Minibinder variants against inosine-5'-monophosphate dehydrogenase

The binder covered a surface of inosine-5'-monophosphate dehydrogenase made mostly of helices, with short strands and loops between them. Hydrophobic patches there lay among lysines, arginines and glutamates. All structures and binding outcomes described here were computed, and none came from an assay.

Target sequence: MTVRSILDTKGHQIMSVEPSAKLSAAVKLLGERKIGAVLVMDQGRIEGILSERDVVRVLGERGAGALDEPVSAVMTRKVVSCRESDTVSGIMEMMTTGKFRHLPVVEDGKVVGLISIGDIVKWRVQEYELEQEALRDYIKTA

Starting binder sequence: SNLPDFFSPEMIARKLDLARQVARQYPNIETLTIDDIVKILKMVAEFFGLKDKDDAYNHLNAVFDILLYVYENEPYLQ

Backbone model:
Amino acid sequence: MTVRSILDTKGHQIMSVEPSAKLSAAVKLLGERKIGAVLVMDQGRIEGILSERDVVRVLGERGAGALDEPVSAVMTRKVVSCRESDTVSGIMEMMTTGKFRHLPVVEDGKVVGLISIGDIVKWRVQEYELEQEALRDYIKTA
Amino acid sequence: SNLPDFFSPEMIARKLDLARQVARQYPNIETLTIDDIVKILKMVAEFFGLKDKDDAYNHLNAVFDILLYVYENEPYLQ
Repeated sequence: MTVRSILDTKGHQIMSVEPSAKLSAAVKLLGERKIGAVLVMDQGRIEGILSERDVVRVLGERGAGALDEPVSAVMTRKVVSCRESDTVSGIMEMMTTGKFRHLPVVEDGKVVGLISIGDIVKWRVQEYELEQEALRDYIKTA
Repeated sequence: SNLPDFFSPEMIARKLDLARQVARQYPNIETLTIDDIVKILKMVAEFFGLKDKDDAYNHLNAVFDILLYVYENEPYLQ
């Protein structure tokens, strides 16, 4: 099972904001779409990623005044990416050892999707449900 | 400007409380397996009373974000 399989199910839509966007606008987008992160992009380039962790951190440190700051002042600038051919097990290990939960998927220098830990867990739950159905069908015919 | 309810101070506090509970049960992030995180999904669903799986996955994303924050800033739980 690879990243491609997850993107084929999840979709390839990428939620992003520009570095100059206000934090308040990015937080609104996260809440309305019920997603854990958005990419920060400028002309197709990944400049960073903004996640709930960044929001919690900056509100805790600076209070509500931080909502008026640009996303570029808050975002995580070091962004690790993956490829469609990467295995689910491999990216799970990357996320836990690297302590990040979202990976842009990049092919030939272009962003083609975004994978979260929730996407991986959803895949695993669906796989488990298929195994349970197969075992149930086997028992019925045995 | 107003924060969505998903990011309200009350909701953030609840997610943080759950993240701390998870960190106590799974103290070593480097040994977390996919199956462990599926068990964490069950904890999330029960804690928030969620019956819709998509809601549970969305809450898991948020809680896991905060869980990694807890591991980084509250290492005593590991």

The first mutant combined Leu32→Arg in a binder loop with Phe64→Leu in helix 3, and predicted binding improved. The starting design could not be placed reliably on the target, but now Leu64 lay against target Ile117, while Arg32 had no lasting partner. The smaller leucine may have fitted better, though neither mutation was tested alone. Both were kept in the running best.

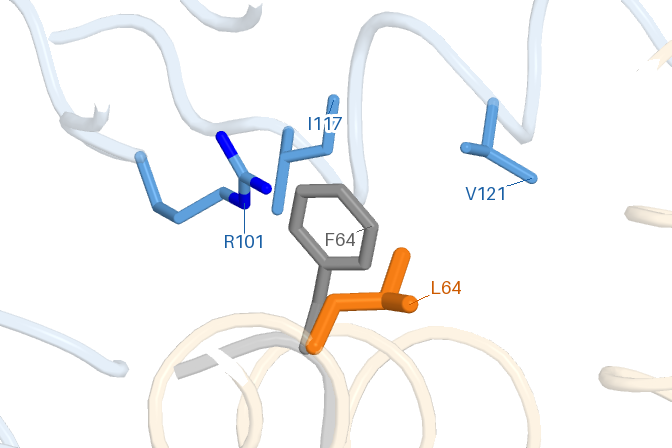
Phe64→Leu near target Arg101, Ile117 and Val121, with the old side chain gray, the new one orange and target residues blue. In every panel, a dashed line is a polar contact in that particular model; the discussion ignores those that don't recur across predictions.

Phe7→Met, in the binder's N-terminal loop, was strongly favored by the calculation. Methionine kept the ring's contacts with target Val27, Leu30, Gly31 and Glu52 but gave up Val55. Binder Phe6 now reached target Gly31 and Lys34, and binder Asp55 formed a salt bridge with that lysine, while binder Leu3 left target Leu67. A flexible hydrophobic chain perhaps let the surrounding residues settle better. Met7 was carried forward.

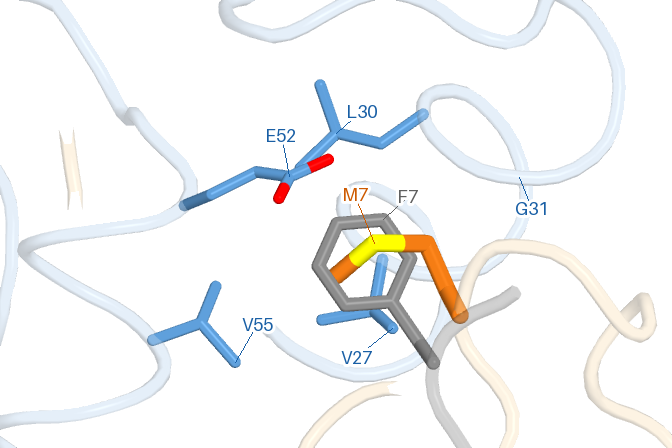
Phe7→Met beside target Val27, Leu30, Gly31, Glu52 and Val55.

Ile12→Lys in helix 1, together with Ile66→Arg in helix 3, greatly reduced predicted binding. Ile12 had only grazed target Val55, Val56 and Leu59, while Ile66 had rested on target Glu52 and Val56. The mutant had no dependable placement and was dropped. Charges beside this largely nonpolar patch were probably costly to bury, but either mutation could have been responsible.

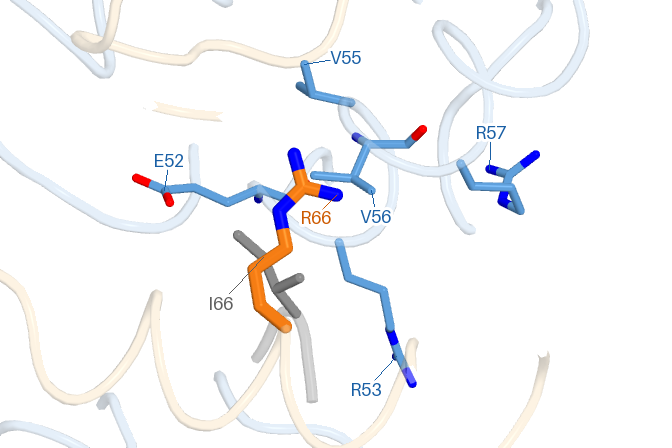
Ile66→Arg laid onto the earlier design's pose, near target Glu52, Arg53, Val55, Val56 and Arg57.

Lys53→Asn in helix 3 was strongly disfavored by the calculation. The lysine had formed a salt bridge with target Glu129 and leaned on target Ile139. Short, neutral asparagine presumably could replace neither interaction, and the model no longer settled on a binding mode. Lys53 stayed.

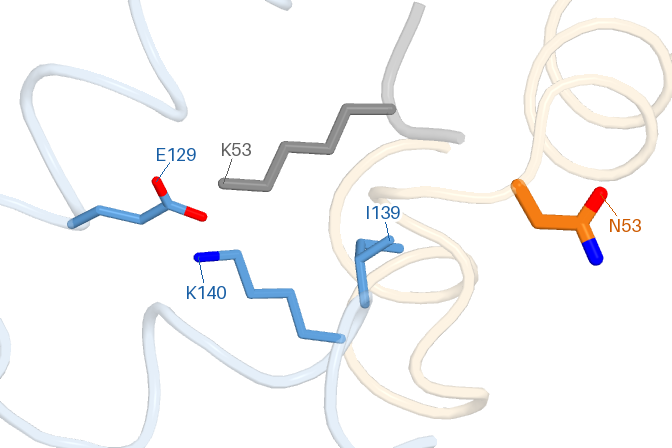
Lys53→Asn laid onto the earlier design's pose, with target Glu129, Ile139 and Lys140.

With Asp35→Tyr in helix 2, predicted binding fell sharply. The aspartate had merely brushed target Tyr128, yet the mutant could not be positioned with confidence. So faint a contact did not explain so large a loss. Asp35 was retained.

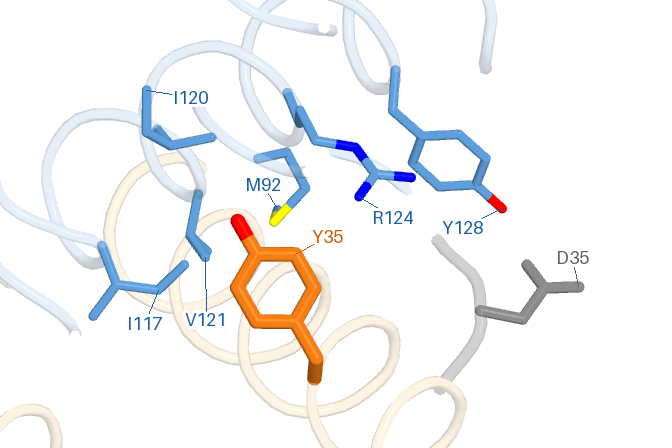
Asp35→Tyr laid onto the earlier design's pose, near target Met92, Ile117, Ile120, Val121, Arg124 and Tyr128.

Asp55→Tyr in helix 3 left predicted binding much reduced. The ring still touched target Lys34, but the salt bridge was gone. Elsewhere, binder Ile34 gained target Met92 and binder Leu68 lost target Phe100. Pairing with the lysine's charge seemed to matter more than covering it, and the aspartate remained.

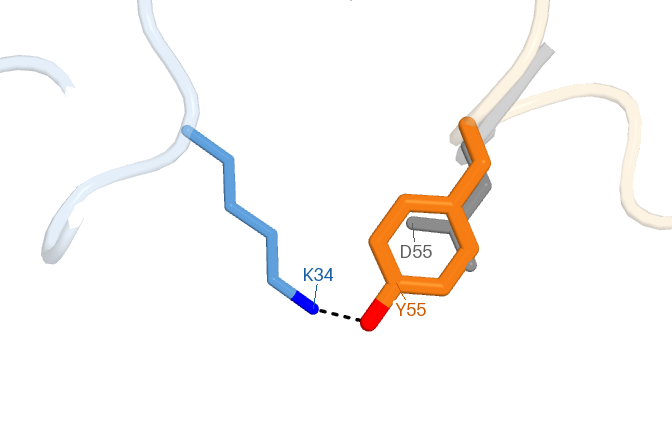
Asp55→Tyr next to target Lys34.

The calculation strongly disfavored Leu68→Asn in helix 3. Leucine had nestled among target Arg53, Lys99, Phe100 and Arg101, whereas asparagine made only a hydrogen bond to the Lys99 backbone. Binder Asn61 also lost its bond to the backbone of target Ile117, and binder Asp65 its salt bridge with target Arg53. Arginine and lysine have long nonpolar stems, which with the phenylalanine probably made this basic pocket suit leucine. Leu68 was kept.

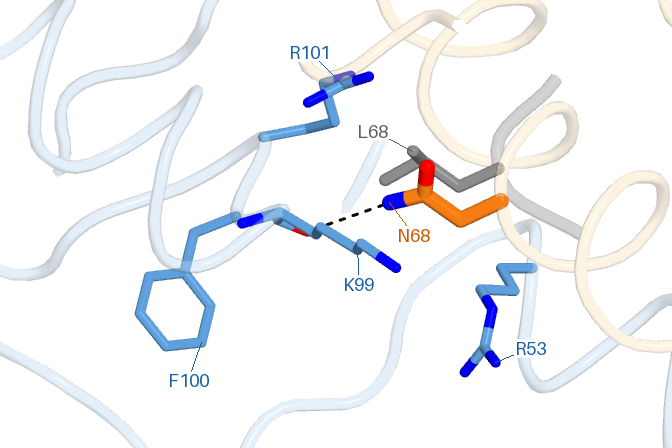
Leu68→Asn among target Arg53, Lys99, Phe100 and Arg101.

Glu30→Met, in a binder loop, left predicted binding essentially unchanged. Glutamate had just skimmed target Thr96, while methionine lay against target Met92, Thr96, Arg101 and Ile117. Why the added packing brought no benefit was unclear, and the mutation was not adopted.

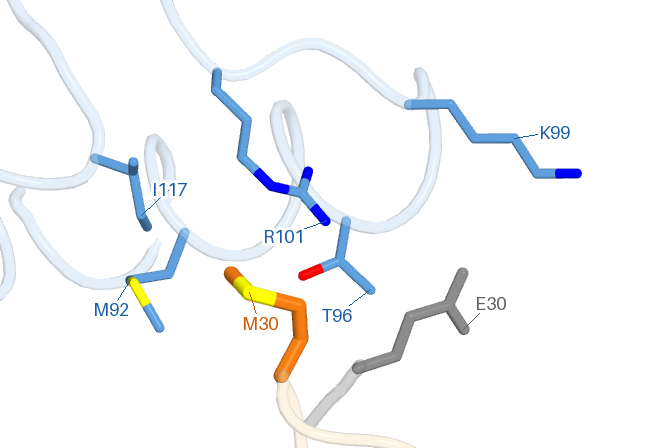
Glu30→Met with target Met92, Thr96, Lys99, Arg101 and Ile117.

Leu3→Arg, near the binder's N terminus, was neither clearly favored nor disfavored by the calculation. Leucine had covered target Val27 and Lys28, but arginine found no stable contact, and binder Asp65 lost a hydrogen bond to the backbone of target Glu52. These interactions appeared dispensable. The running best kept Leu3.

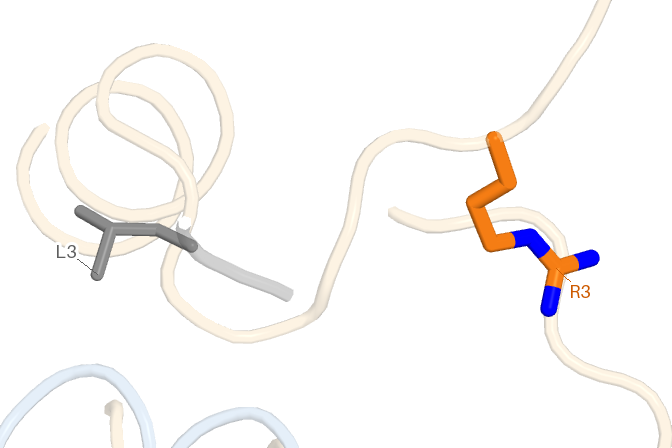
Leu3→Arg with the old binder laid onto the new pose and no target residue near enough to draw.

Asp54→Ala in helix 3 greatly reduced predicted binding. It removed the carboxylate that had paired with target Lys122, and the binder's placement became uncertain. Since alanine is generally comfortable in helices, the lost salt bridge was a likelier cause than a damaged fold. Asp54 stayed.

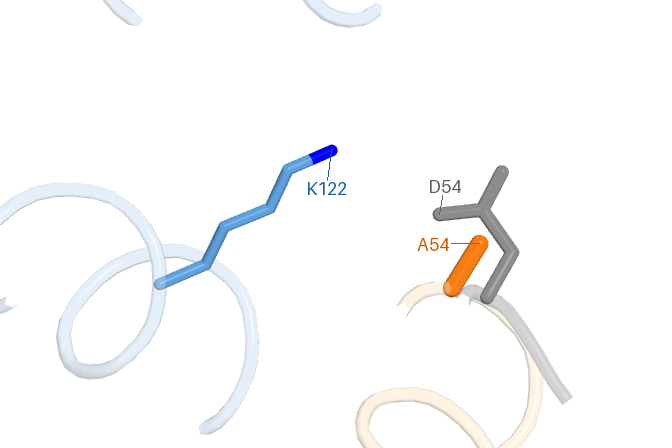
Asp54→Ala beside target Lys122.

A mutant pairing Phe6→Ser in the N-terminal loop with Leu68→Trp in helix 3 was heavily disfavored by the calculation. Phe6 had lain over target Gly31 and Lys34, and Leu68 had occupied the pocket by target Phe100. No reliable complex emerged, and both mutations were discarded. Serine may have offered too little surface or tryptophan too much bulk, but their effects could not be separated.

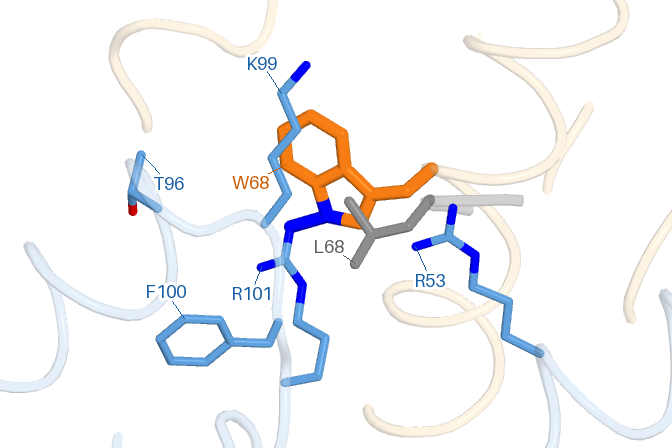
Leu68→Trp among target Arg53, Thr96, Lys99, Phe100 and Arg101.

Asp65→Trp in helix 3 caused a large drop in predicted binding. The aspartate had hydrogen-bonded to target Ser51 and the backbone of Glu52 and Arg53, formed a salt bridge with Arg53, and fitted against that residue, Arg101 and His102. A bulky, uncharged indole could hardly reproduce this network, which probably explained why the mutant had no well-defined placement. Asp65 was retained.

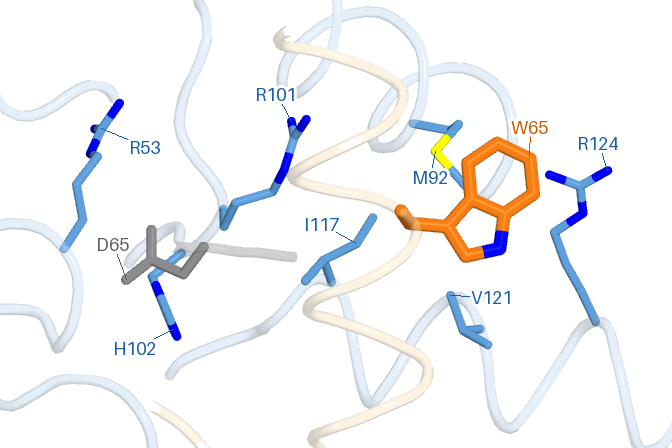
Asp65→Trp laid onto the earlier design's pose, with target residues including Arg53, Arg101 and His102.

Glu30→His in a loop and Tyr69→Gln in helix 3 came together, and predicted binding was far lower. Glu30 had made only glancing contact with target Thr96, whereas Tyr69 had stretched across target Arg53, Val56 and Arg57. The mutant could not be docked convincingly and was set aside. Loss of the ring was a plausible cause, though histidine's part remained untested.

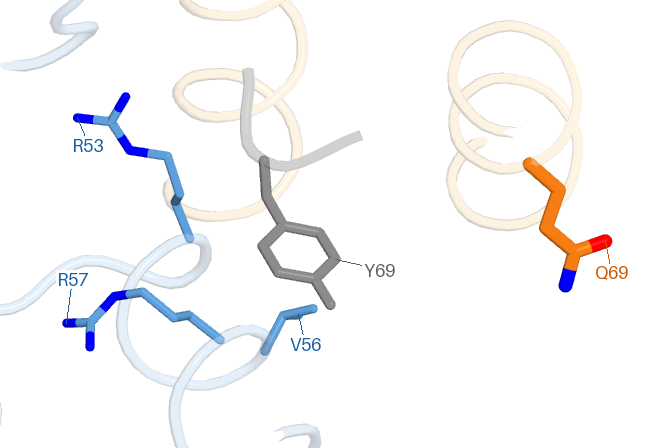
Tyr69→Gln laid onto the earlier design's pose, beside target Arg53, Val56 and Arg57.

Ile34→Tyr in helix 2 improved predicted binding. Isoleucine had touched target Arg124, Val125 and Tyr128, and tyrosine kept Val125 and Tyr128 while leaving Arg124. Its broad ring may have matched the exposed valine and tyrosine of this target helix more closely. This mutant became the running best.

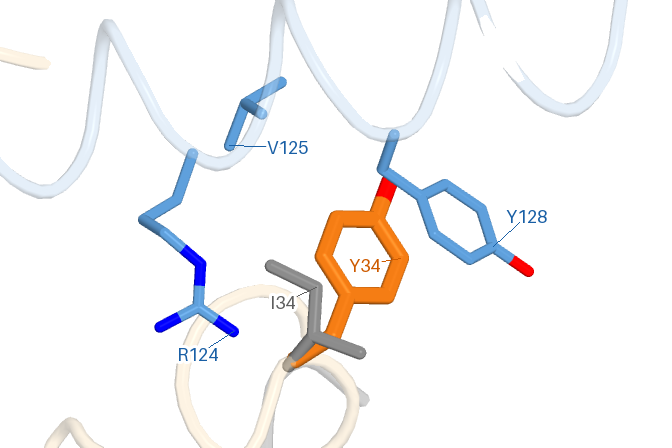
Ile34→Tyr against target Arg124, Val125 and Tyr128.

Tyr34→Ile in helix 2, combined with Asn58→Gln in helix 3, was strongly disfavored by the calculation. The restored isoleucine reached target Arg124 in place of Val125 and Tyr128, and glutamine scarcely met target Lys34, against which asparagine had rested. Binder Asp55 lost its salt bridge to that lysine, and binder Leu68 lost target Phe100. The drop exceeded the earlier gain from tyrosine, suggesting that the longer amide also did harm. Neither mutation was kept.

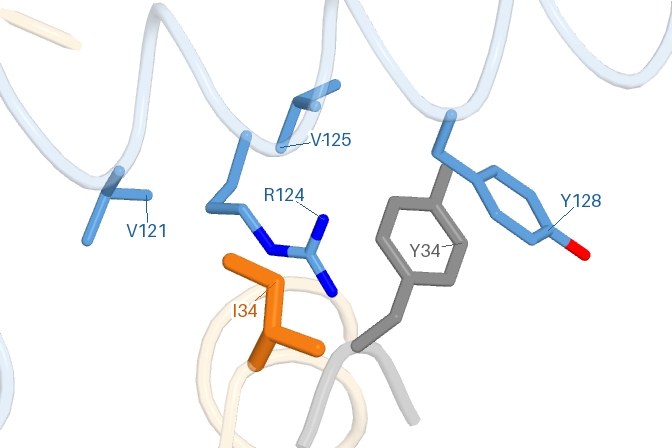
Tyr34→Ile near target Val121, Arg124, Val125 and Tyr128.

After Tyr69→Phe in helix 3, predicted binding was about the same. Phenylalanine preserved the contacts with target Arg53, Val56 and Arg57, and binder Thr31 gained a hydrogen bond to target Thr96. The ring seemed sufficient without its hydroxyl, but the running best retained tyrosine.

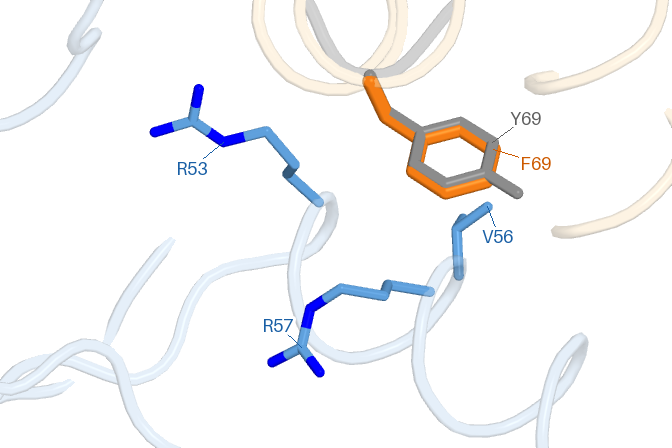
Tyr69→Phe beside target Arg53, Val56 and Arg57.

Leu68→Asn, now made in the design carrying Tyr34, greatly reduced predicted binding. Asparagine touched target Arg53 and Lys99 and hydrogen-bonded to Arg101 and the Lys99 backbone, but lacked leucine's contact with Phe100. Binder Asn61 also lost its bond to target Ser116. As before, polar bonds apparently could not replace hydrophobic packing here, and leucine stayed.

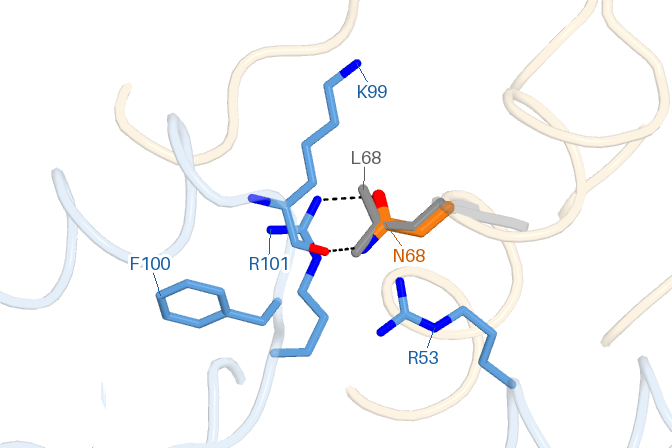
Leu68→Asn with target Arg53, Lys99, Phe100 and Arg101.

The best design overall carried Phe7→Met, Leu32→Arg, Ile34→Tyr and Phe64→Leu. Its predicted binding was far better than that of the start, and its interface was modelled with confidence.

Final binder sequence: SNLPDFMSPEMIARKLDLARQVARQYPNIETRTYDDIVKILKMVAEFFGLKDKDDAYNHLNAVLDILLYVYENEPYLQ

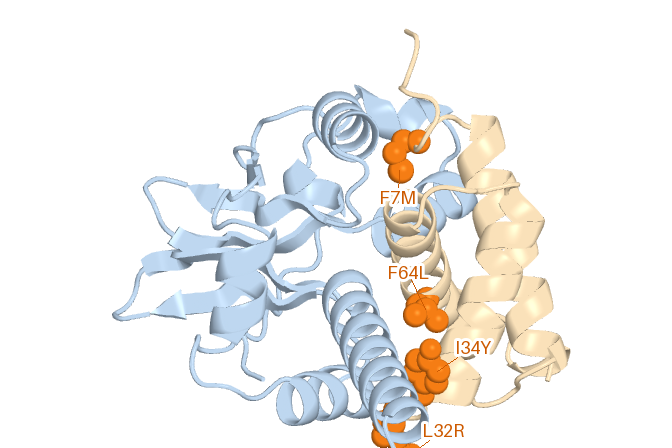
The whole final complex, with the target pale blue, the binder pale orange and side chains that differ from the start as orange spheres.

The predictions favored a binder whose helix 3 carried most of the interface and matched the target's charges. Binder Lys53, Asp54, Asp55 and Asp65 paired with target Glu129, Lys122, Lys34 and Arg53, respectively. Binder Asn61, never itself varied, hydrogen-bonded to target His102, Ser116 and the backbone of Ile117 and Gly118. Around these polar anchors the favored helix offered nonpolar side chains: Leu64 on target Ile117, Ile66 by target Val56, Leu68 by target Phe100, and tyrosine or phenylalanine at position 69. On the flanks, the calculation preferred methionine to phenylalanine at binder position 7 and tyrosine to isoleucine at 34, while Leu3→Arg and Glu30→Met made little difference.

The predictions argued against neutralizing those salt bridges, making binder position 68 polar, or placing tyrosine at 35. Less certainly, because the mutations came in pairs, they also disfavored positive charges at binder positions 12 and 66, loss of the rings at 6 and 69, tryptophan at 68 and glutamine at 58.